Substitutions in a minibinder against holo-[acyl-carrier-protein] synthase

The target is holo-[acyl-carrier-protein] synthase.

Target sequence: MIIGVGCDIVKISRISDLLKEYGMSFKKKIFTEDEINLGERLDELLQASYYAKRFAAKEAFSKALGTGIGNGLGFLDIEVINNELGAPKINCQKLGNKLAHLSLSDEREFAIAYVIVEKNGYR

Starting minibinder: QFEELVAELESYSLDNGASEADYREQMARAASYRNLINQLEASPEGTDEDIAIMIAVFRSRLGDFIEVHDARQRAARGGHR

The two are predicted to dock like this:
């Protein structure tokens, strides 16, 4: 059973500006250590899109839960990981037994994330 | 006051509505949030790096929100003409 849906769009240049102005201080407030480790291995031109997609994912996830960021759900509580096939997934302890499905895309100026949260029908 | 204001800014969804009535209401909310962000920046706490980064994140979200709603309004007008 689907219990929530969230979508977010992020202008990549705004993330690039935050990266240029605040660097690692910004990254550490928004992204997990593992997300940063993976992002730092990318070419600098690709880093803005990478971080913008993860930022959009966390916003979309918080909307799908119905809480928004804050009130016990921070950016660092939400982690975007990739499975063995390279597909993005949400890792979040506050999800409990629920399932989150994540899709990420970017086009020129924007990153978009789409999240569906559903009740785990198998458990 | 400061913590409550931050919590309000963090919890607010800026990705609402596509109608023209929603647009006007959402732009008024955006203006209110911009004013709150300016107050945070002017406060003694606004010089703290953690707070400065939070403010910059809110400005980025607000900018994206305004740009999306402007695009939606242009599309709605183009679709009616």
């Amino acid at each position: 059973m689907i219990i929530g849906v969230g979508c977010d769009i992020v202008k990549i240049s705004r993330i690039s500006d935050l990266l240029k102005e605040y660097g690692m201080s910004f990254k550490k407030k928004i992204f997990t250590e593992d997300e940063i480790n993976l992002g730092e291995r990318l070419d600098e031109l690709l880093q803005a899109s990478y971080y913008a997609k993860r930022f959009a994912a966390k916003e979309a996830f918080s909307k799908a839960l119905g809480t928004g960021i804050g009130n016990g759900l921070g950016f660092l509580d939400i982690e975007v990981i990739n499975n063995e096939l390279g597909a993005p997934k949400i890792n979040c302890q506050k999800l409990g037994n629920k399932l989150a499905h994540l899709s990420l895309s970017d086009e020129r100026e924007f990153a978009i994330a789409y999240v569906i949260v559903e009740k785990n029908g198998y458990r | 006051q400061f913590e409550e204001l931050v919590a309000e800014l963090e919890s607010y969804s800026l990705d609402n509505g596509a109608s023209e009535a929603d647009y006007r209401e959402q732009m008024a909310r955006a203006a209110s949030y911009r004013n709150l962000i300016n107050q945070l920046e002017a406060s003694p706490e606004g010089t703290d790096e953690d707070i400065a980064i939070m403010i910059a994140v809110f400005r980025s979200r607000l900018g994206d929100f305004i740009e999306v709603h402007d695009a939606r309004q242009r599309a709605a007008r183009g679709g009616h003409r």

All structures and binding effects described here are predicted by computation, and none has been measured in a laboratory.

The first mutant combines D50V and A56K in binder helix 3 and is predicted to weaken binding. In the starting design, Asp50 forms a salt bridge with target Lys29, and Ala56 rests against target Tyr22. Valine removes a charge and lysine adds a long, charged side chain, but the mutant cannot be placed reliably on the target, so neither can be singled out. The starting design remains the current lead.

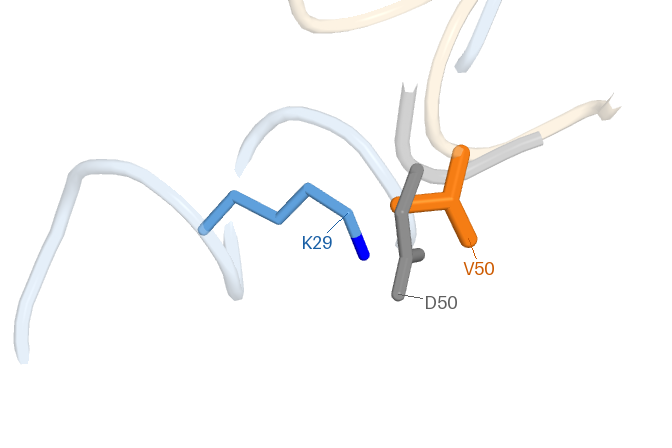
D50V beside target Lys29, with the mutant laid onto the earlier pose and the old side chain in gray, the new in orange and the target residue in blue. Only one of the repeated predictions is pictured each time, with dashes for its possible hydrogen bonds; the description keeps to bonds found in a majority of the models.

Pairing I53M with A56F is predicted to be damaging. Binder Ile53 nestles among target Tyr22, Ser25, Phe26 and Lys29, with Ala56 one helical turn away. The longer methionine and bulky phenylalanine may fit this patch poorly, though there is no dependable model of the complex to confirm it.

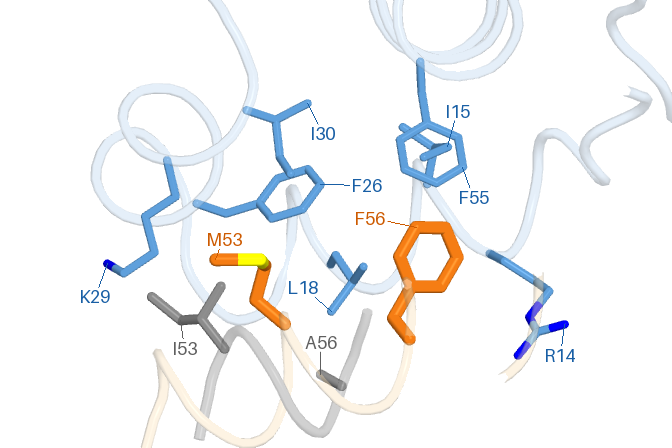
I53M and A56F with target residues including Leu18, Phe26, Lys29 and Phe55.

E49I, also in helix 3, is predicted to weaken binding. Binder Glu49 only grazes target Ser25, yet a hydrophobic, branched isoleucine here leaves the binder's placement uncertain. So slight a contact does not explain the result.

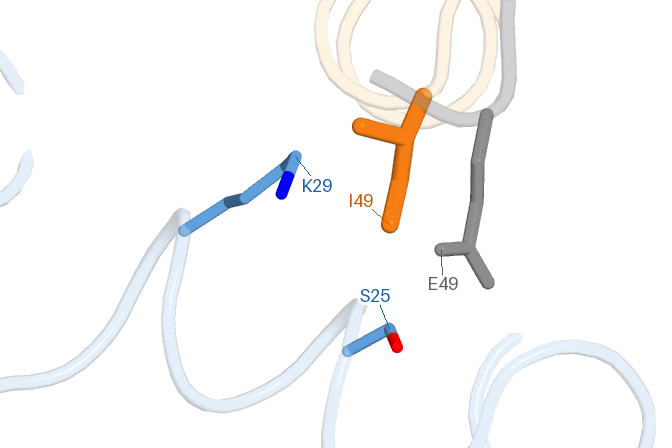
E49I near target Ser25 and Lys29, with the mutant laid onto the earlier pose.

Shortening an acidic side chain with E67D is predicted to be tolerated. Binder Glu67 forms salt bridges with target Lys11 and Arg14 but lies near the like-charged target Glu109. Asp67 keeps the Arg14 bridge and loses both the Lys11 attraction and the Glu109 repulsion, which may offset each other. Elsewhere, binder Arg61 gains contact with target Phe75, and binder Asp15 loses its bridge to target Lys63. The current lead is unchanged.

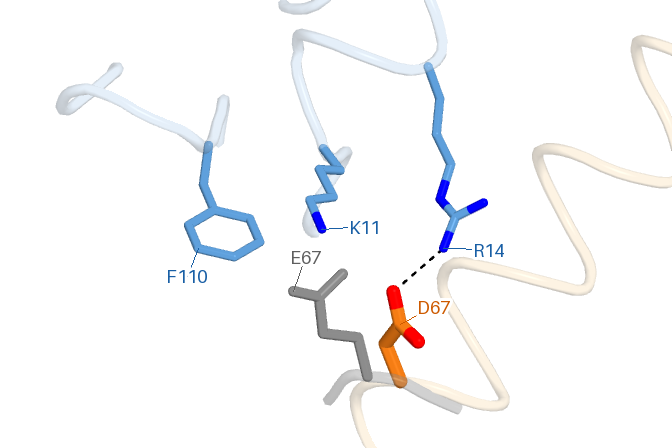
E67D with target Lys11, Arg14 and Phe110.

G46A, in a binder loop, is predicted to be neutral and is not kept. Neither glycine nor alanine touches the target consistently. The salt bridge from binder Asp50 to target Lys29 disappears in this model, which suggests that it is not essential by itself.

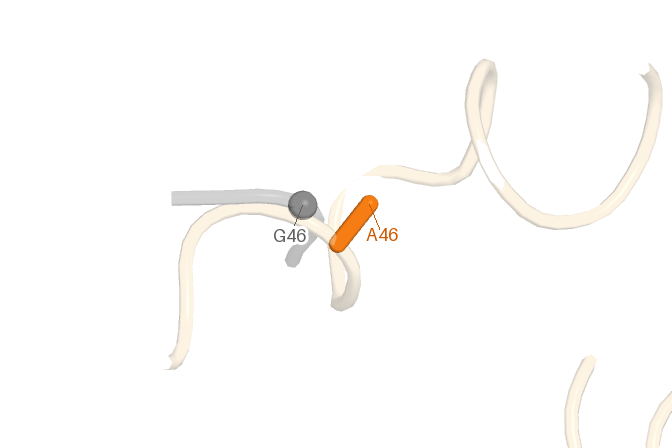
G46A, with no target residue close enough to be drawn.

The helix 3 substitution G63Q is predicted to leave binding about the same. Binder Gly63 brushes target Arg14, whereas glutamine has a side chain to lay against it. The added contact brings no evident benefit, and glycine stays.

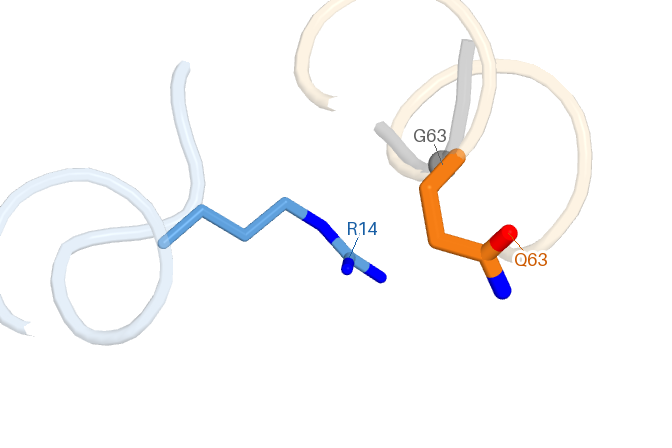
G63Q beside target Arg14.

A mutant carrying A21D and E67D is predicted to strengthen binding. Binder Asp67 again pairs with target Arg14 while leaving Lys11 and Glu109 behind. Position 21, in binder helix 2, has no lasting target contact as either residue. Since E67D alone is neutral, the gain seems to need A21D, by itself or in combination, although the contacts do not show why. This mutant becomes the current lead.

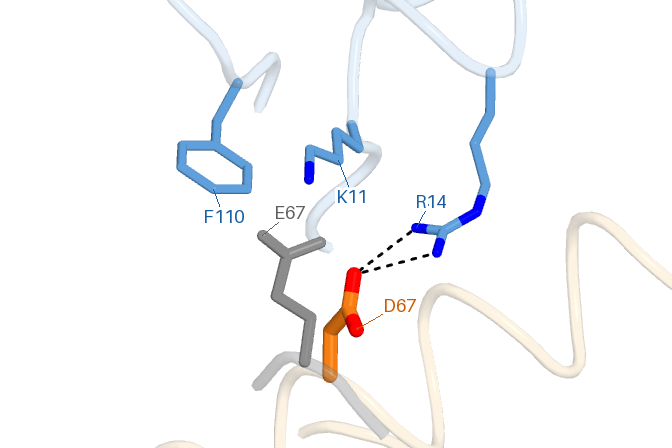
E67D with target Lys11, Arg14 and Phe110.

D15E, in binder helix 1, is predicted to be advantageous. Asp15 forms a salt bridge with target Lys63, while the longer Glu15 has no steady partner. The binder shifts, and helix 2 makes new contacts: Ser32 hydrogen-bonds to the backbone of target Ile69, and Tyr33 to target Glu59. These bonds plausibly outweigh both the lost bridge and the approach of binder Arg29 to the similarly positive Lys63. Even a conservative substitution can thus rearrange a modelled interface. D15E joins the current lead.

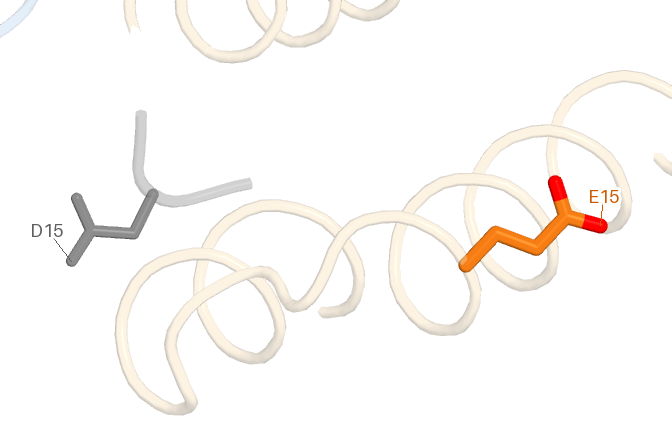
D15E, with the old binder laid onto the new pose and no target residue near enough to be drawn.

Together, E49R and D50E are predicted to weaken binding. In the current lead, Glu49 hydrogen-bonds to target Ser25, whereas Arg49 bonds to the backbone of target Tyr22. Binder Glu50 keeps the salt bridge with target Lys29 but not the close packing of Asp50. The binder moves and gives up the hydrogen bonds of its Ser32 and Tyr33, which may account for the setback.

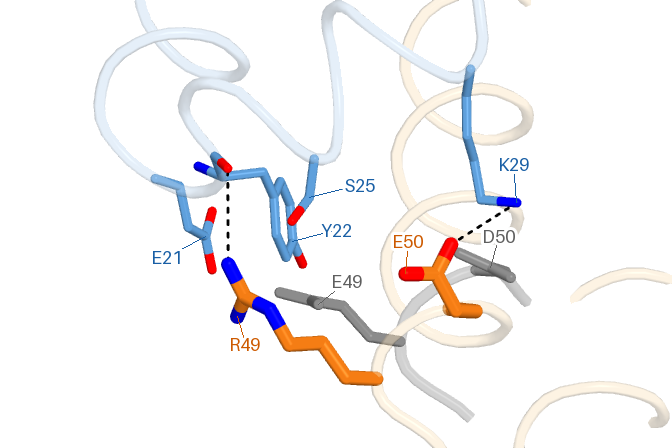
E49R and D50E with target Glu21, Tyr22, Ser25 and Lys29.

The combination of E49L and I53F is predicted to be damaging. Leucine cannot make the side-chain hydrogen bond to target Ser25. Binder Phe53 stays against target Tyr22 and Phe26, trading Ser25 for Lys29 and Ile30. Binder Ser32 gains contact with target Gly68, but binder Tyr33, Asp50 and Val57 lose their packing against target Phe75, Lys29 and Leu18, respectively. The missing bond or the larger ring could be responsible.

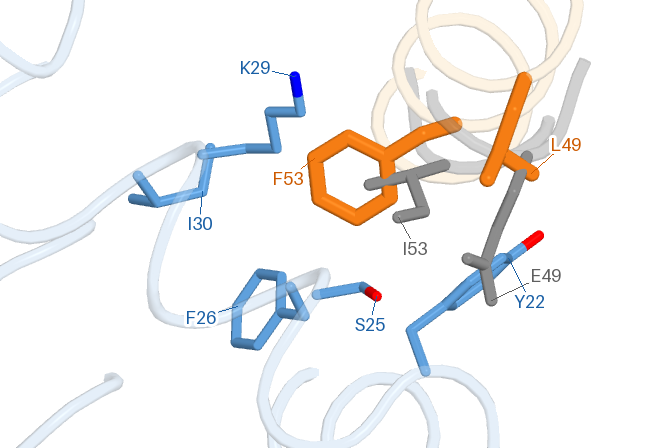
I53F and E49L with target Tyr22, Ser25, Phe26, Lys29 and Ile30.

G63Q, now made on the current lead, is predicted to weaken binding severely. Here the backbone of binder Gly63 hydrogen-bonds to target Arg14, and the mutant has no reliable bound arrangement. The same substitution is neutral in the starting design, where that contact is faint, so the closer approach may leave no room for glutamine. Tolerance in one background need not carry over to another.

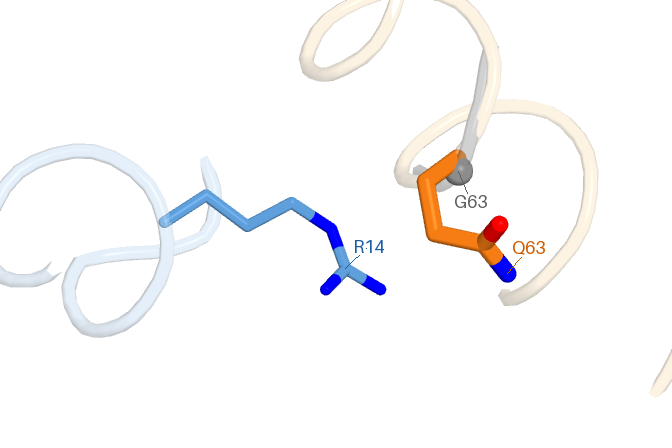
G63Q beside target Arg14.

Y33V with I53L is predicted to be damaging. Binder Tyr33 offers a hydrogen bond to target Glu59 and packs against target Phe75, and the short, nonpolar valine does neither. Binder Leu53 still meets target Tyr22 and Phe26, exchanging Ser25 for Lys29. Losing the tyrosine is a plausible cause, but an effect of leucine's different branching cannot be excluded.

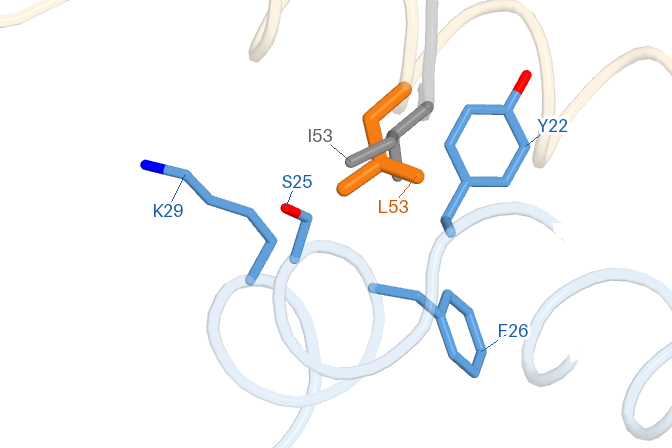
I53L with target Tyr22, Ser25, Phe26 and Lys29.

Introducing L36N and S60E is predicted to be highly damaging. Leu36, in binder helix 2, lies against target Ile69, Gly70 and Phe75, a nonpolar surface that would probably suit asparagine poorly. Binder Ser60 touches target Arg14, where glutamate offers a complementary charge but needs more room. The mutant yields no trustworthy complex, so the two effects remain unresolved.

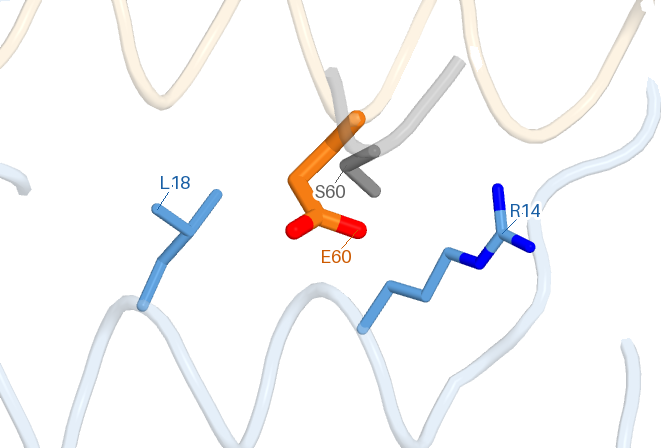
S60E with target Arg14 and Leu18.

R61F, in helix 3, is predicted to be tolerated. Binder Arg61 forms a salt bridge with target Asp8, hydrogen-bonds to the backbone of target Ile9 and leans on target Phe55. Phenylalanine gives up the polar interactions but lies against target Phe55 and Glu59, perhaps compensating with its broad ring. With no net gain, the current lead keeps arginine.

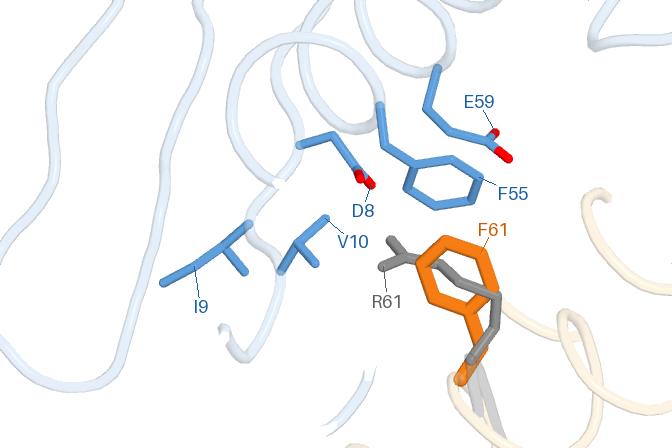
R61F with target Asp8, Ile9, Val10, Phe55 and Glu59.

On its own, E49R is predicted to weaken binding. The hydrogen bond to target Ser25 gives way to glancing contacts with target Glu21, Tyr22 and Ser25. The binder again shifts, losing the bonds from its Ser32 and Tyr33 to target Ile69 and Glu59. E49R is therefore enough to unsettle helix 2 in the model, without help from D50E.

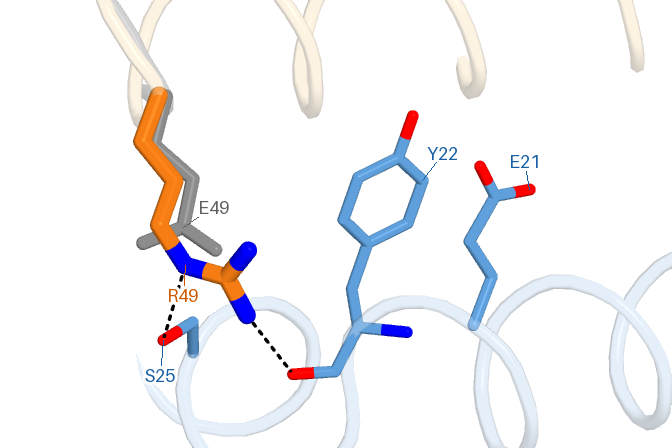
E49R with target Glu21, Tyr22 and Ser25.

The mutant with S60A and R61Q is predicted to bind about as well as the current lead and is not adopted. Binder Ala60 only skims target Arg14 and Leu18. Binder Gln61 stays against target Phe55 but loses the links to target Asp8 and Ile9, which again appear dispensable in this background.

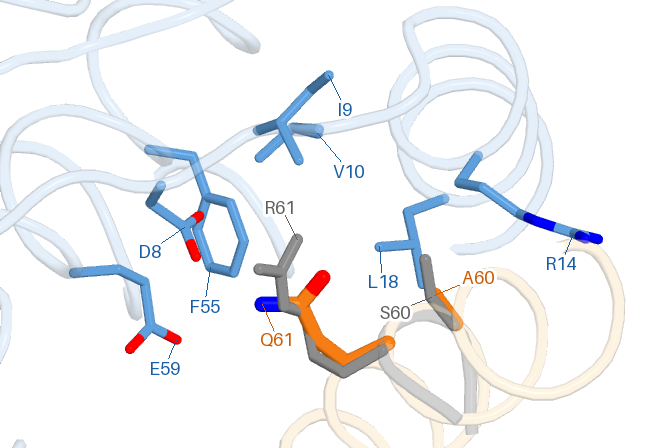
R61Q and S60A with target residues including Asp8, Ile9, Arg14, Leu18 and Phe55.

S13M, in binder helix 1, is predicted to strengthen binding greatly. Neither serine nor methionine makes a persistent target contact, so direct interactions do not explain the gain. Methionine favors helices more than serine does and might stabilize the binder's own fold, but that is conjecture. S13M is carried into the current lead.

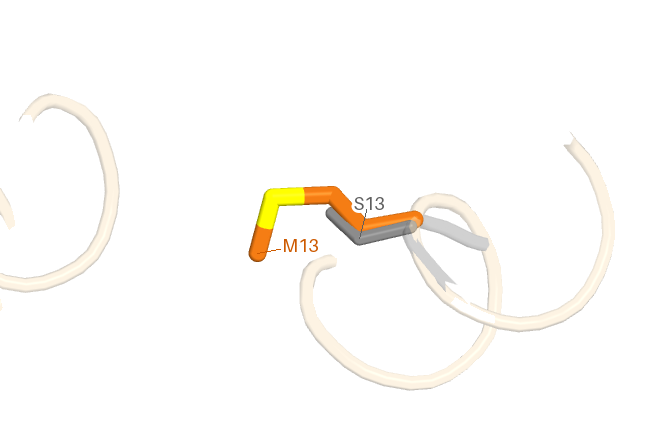
S13M, with no target residue close enough to be drawn.

G46A and A56S together are predicted to be tolerated. Binder loop position 46 still has no steady target contact. Binder Ser56 preserves the packing against target Tyr22 and adds a hydrogen bond to it, while binder Met54 gains contact with target Phe75. The new bond may only repay the cost of removing water from the hydroxyl. Neither substitution is kept.

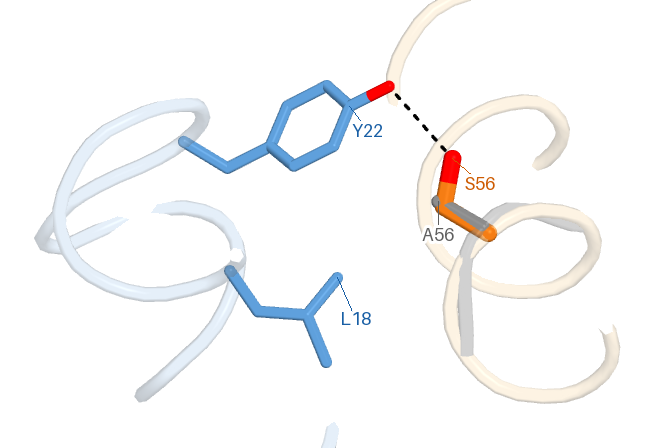
A56S with target Leu18 and Tyr22.

R61M is predicted to be damaging. In the current lead, Arg61 now forms salt bridges with target Glu59 as well as Asp8, and still bonds to the backbone of target Ile9. Methionine offers only packing against target Phe55 and Glu59, and binder Asn35 loses touch with target Gly70. Phenylalanine and glutamine also lack the charge but are tolerated before S13M, so arginine may matter more once it engages Glu59. Background and side chain both differ, however, which leaves the cause uncertain.

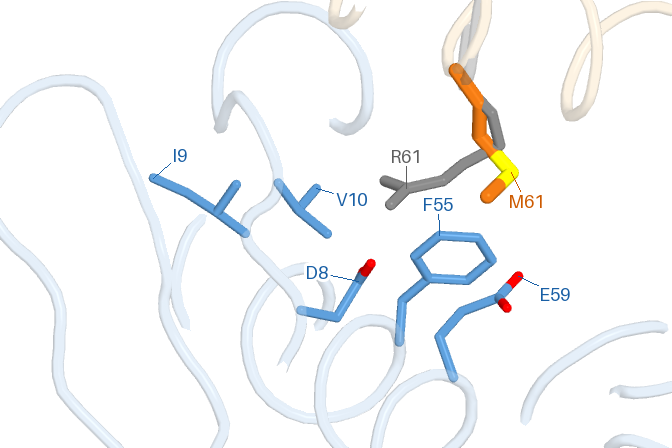
R61M with target Asp8, Ile9, Val10, Phe55 and Glu59.

The best design overall carries S13M, D15E, A21D and E67D. Its interface is modelled with confidence, and it is predicted to bind far more strongly than the starting design.

Final minibinder: QFEELVAELESYMLENGASEDDYREQMARAASYRNLINQLEASPEGTDEDIAIMIAVFRSRLGDFIDVHDARQRAARGGHR

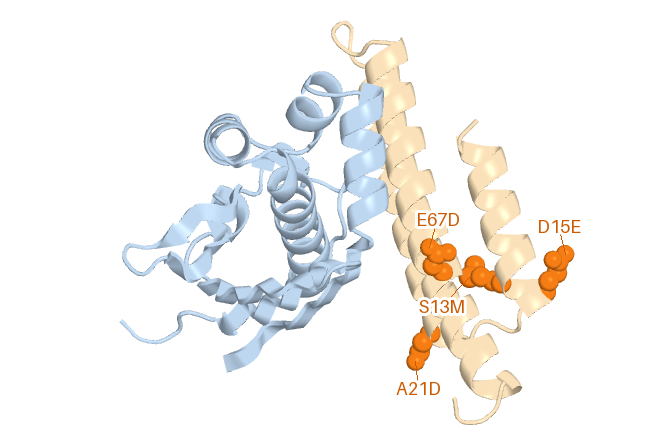
The whole final complex, with the target in pale blue, the binder in pale orange and the side chains from S13M, D15E, A21D and E67D as orange spheres.

Against this target, the predictions favor a binder that engages through helices 2 and 3. On helix 3, they favor aliphatic Ile53 and Val57 against the aromatic patch of target Tyr22, Phe26 and Phe55, with alanine or serine at binder positions 56 and 60 and glycine at 63. Polar contacts flank this center: binder Glu49 and Asp50 meet target Ser25 and Lys29, and the acidic binder Asp64 and Asp67 face target Lys11 and Arg14. Arginine at binder position 61 suits the final design, combining packing on target Phe55 with salt bridges to Asp8 and Glu59.

On helix 2, the models favor hydrophobic Leu36 against target Ile69, Gly70 and Phe75, with Ser32 and Tyr33 hydrogen-bonding to the target's Ile69 backbone and Glu59. Binder Glu25 and Arg29 add salt bridges to target Lys63 and Asp8, though neither position is tested by substitution.

The predictions argue against hydrophobic or positive residues at binder position 49, methionine at 61, and glutamine at 63 once that backbone bonds to the target. Replacing binder Tyr33, Leu36 or Ile53, or placing large residues at 56 or 60, also looks unfavorable, although that evidence comes only from paired substitutions. They also favor Met13, Glu15 and, alongside Asp67, Asp21, so binder positions with no steady target contact deserve attention too.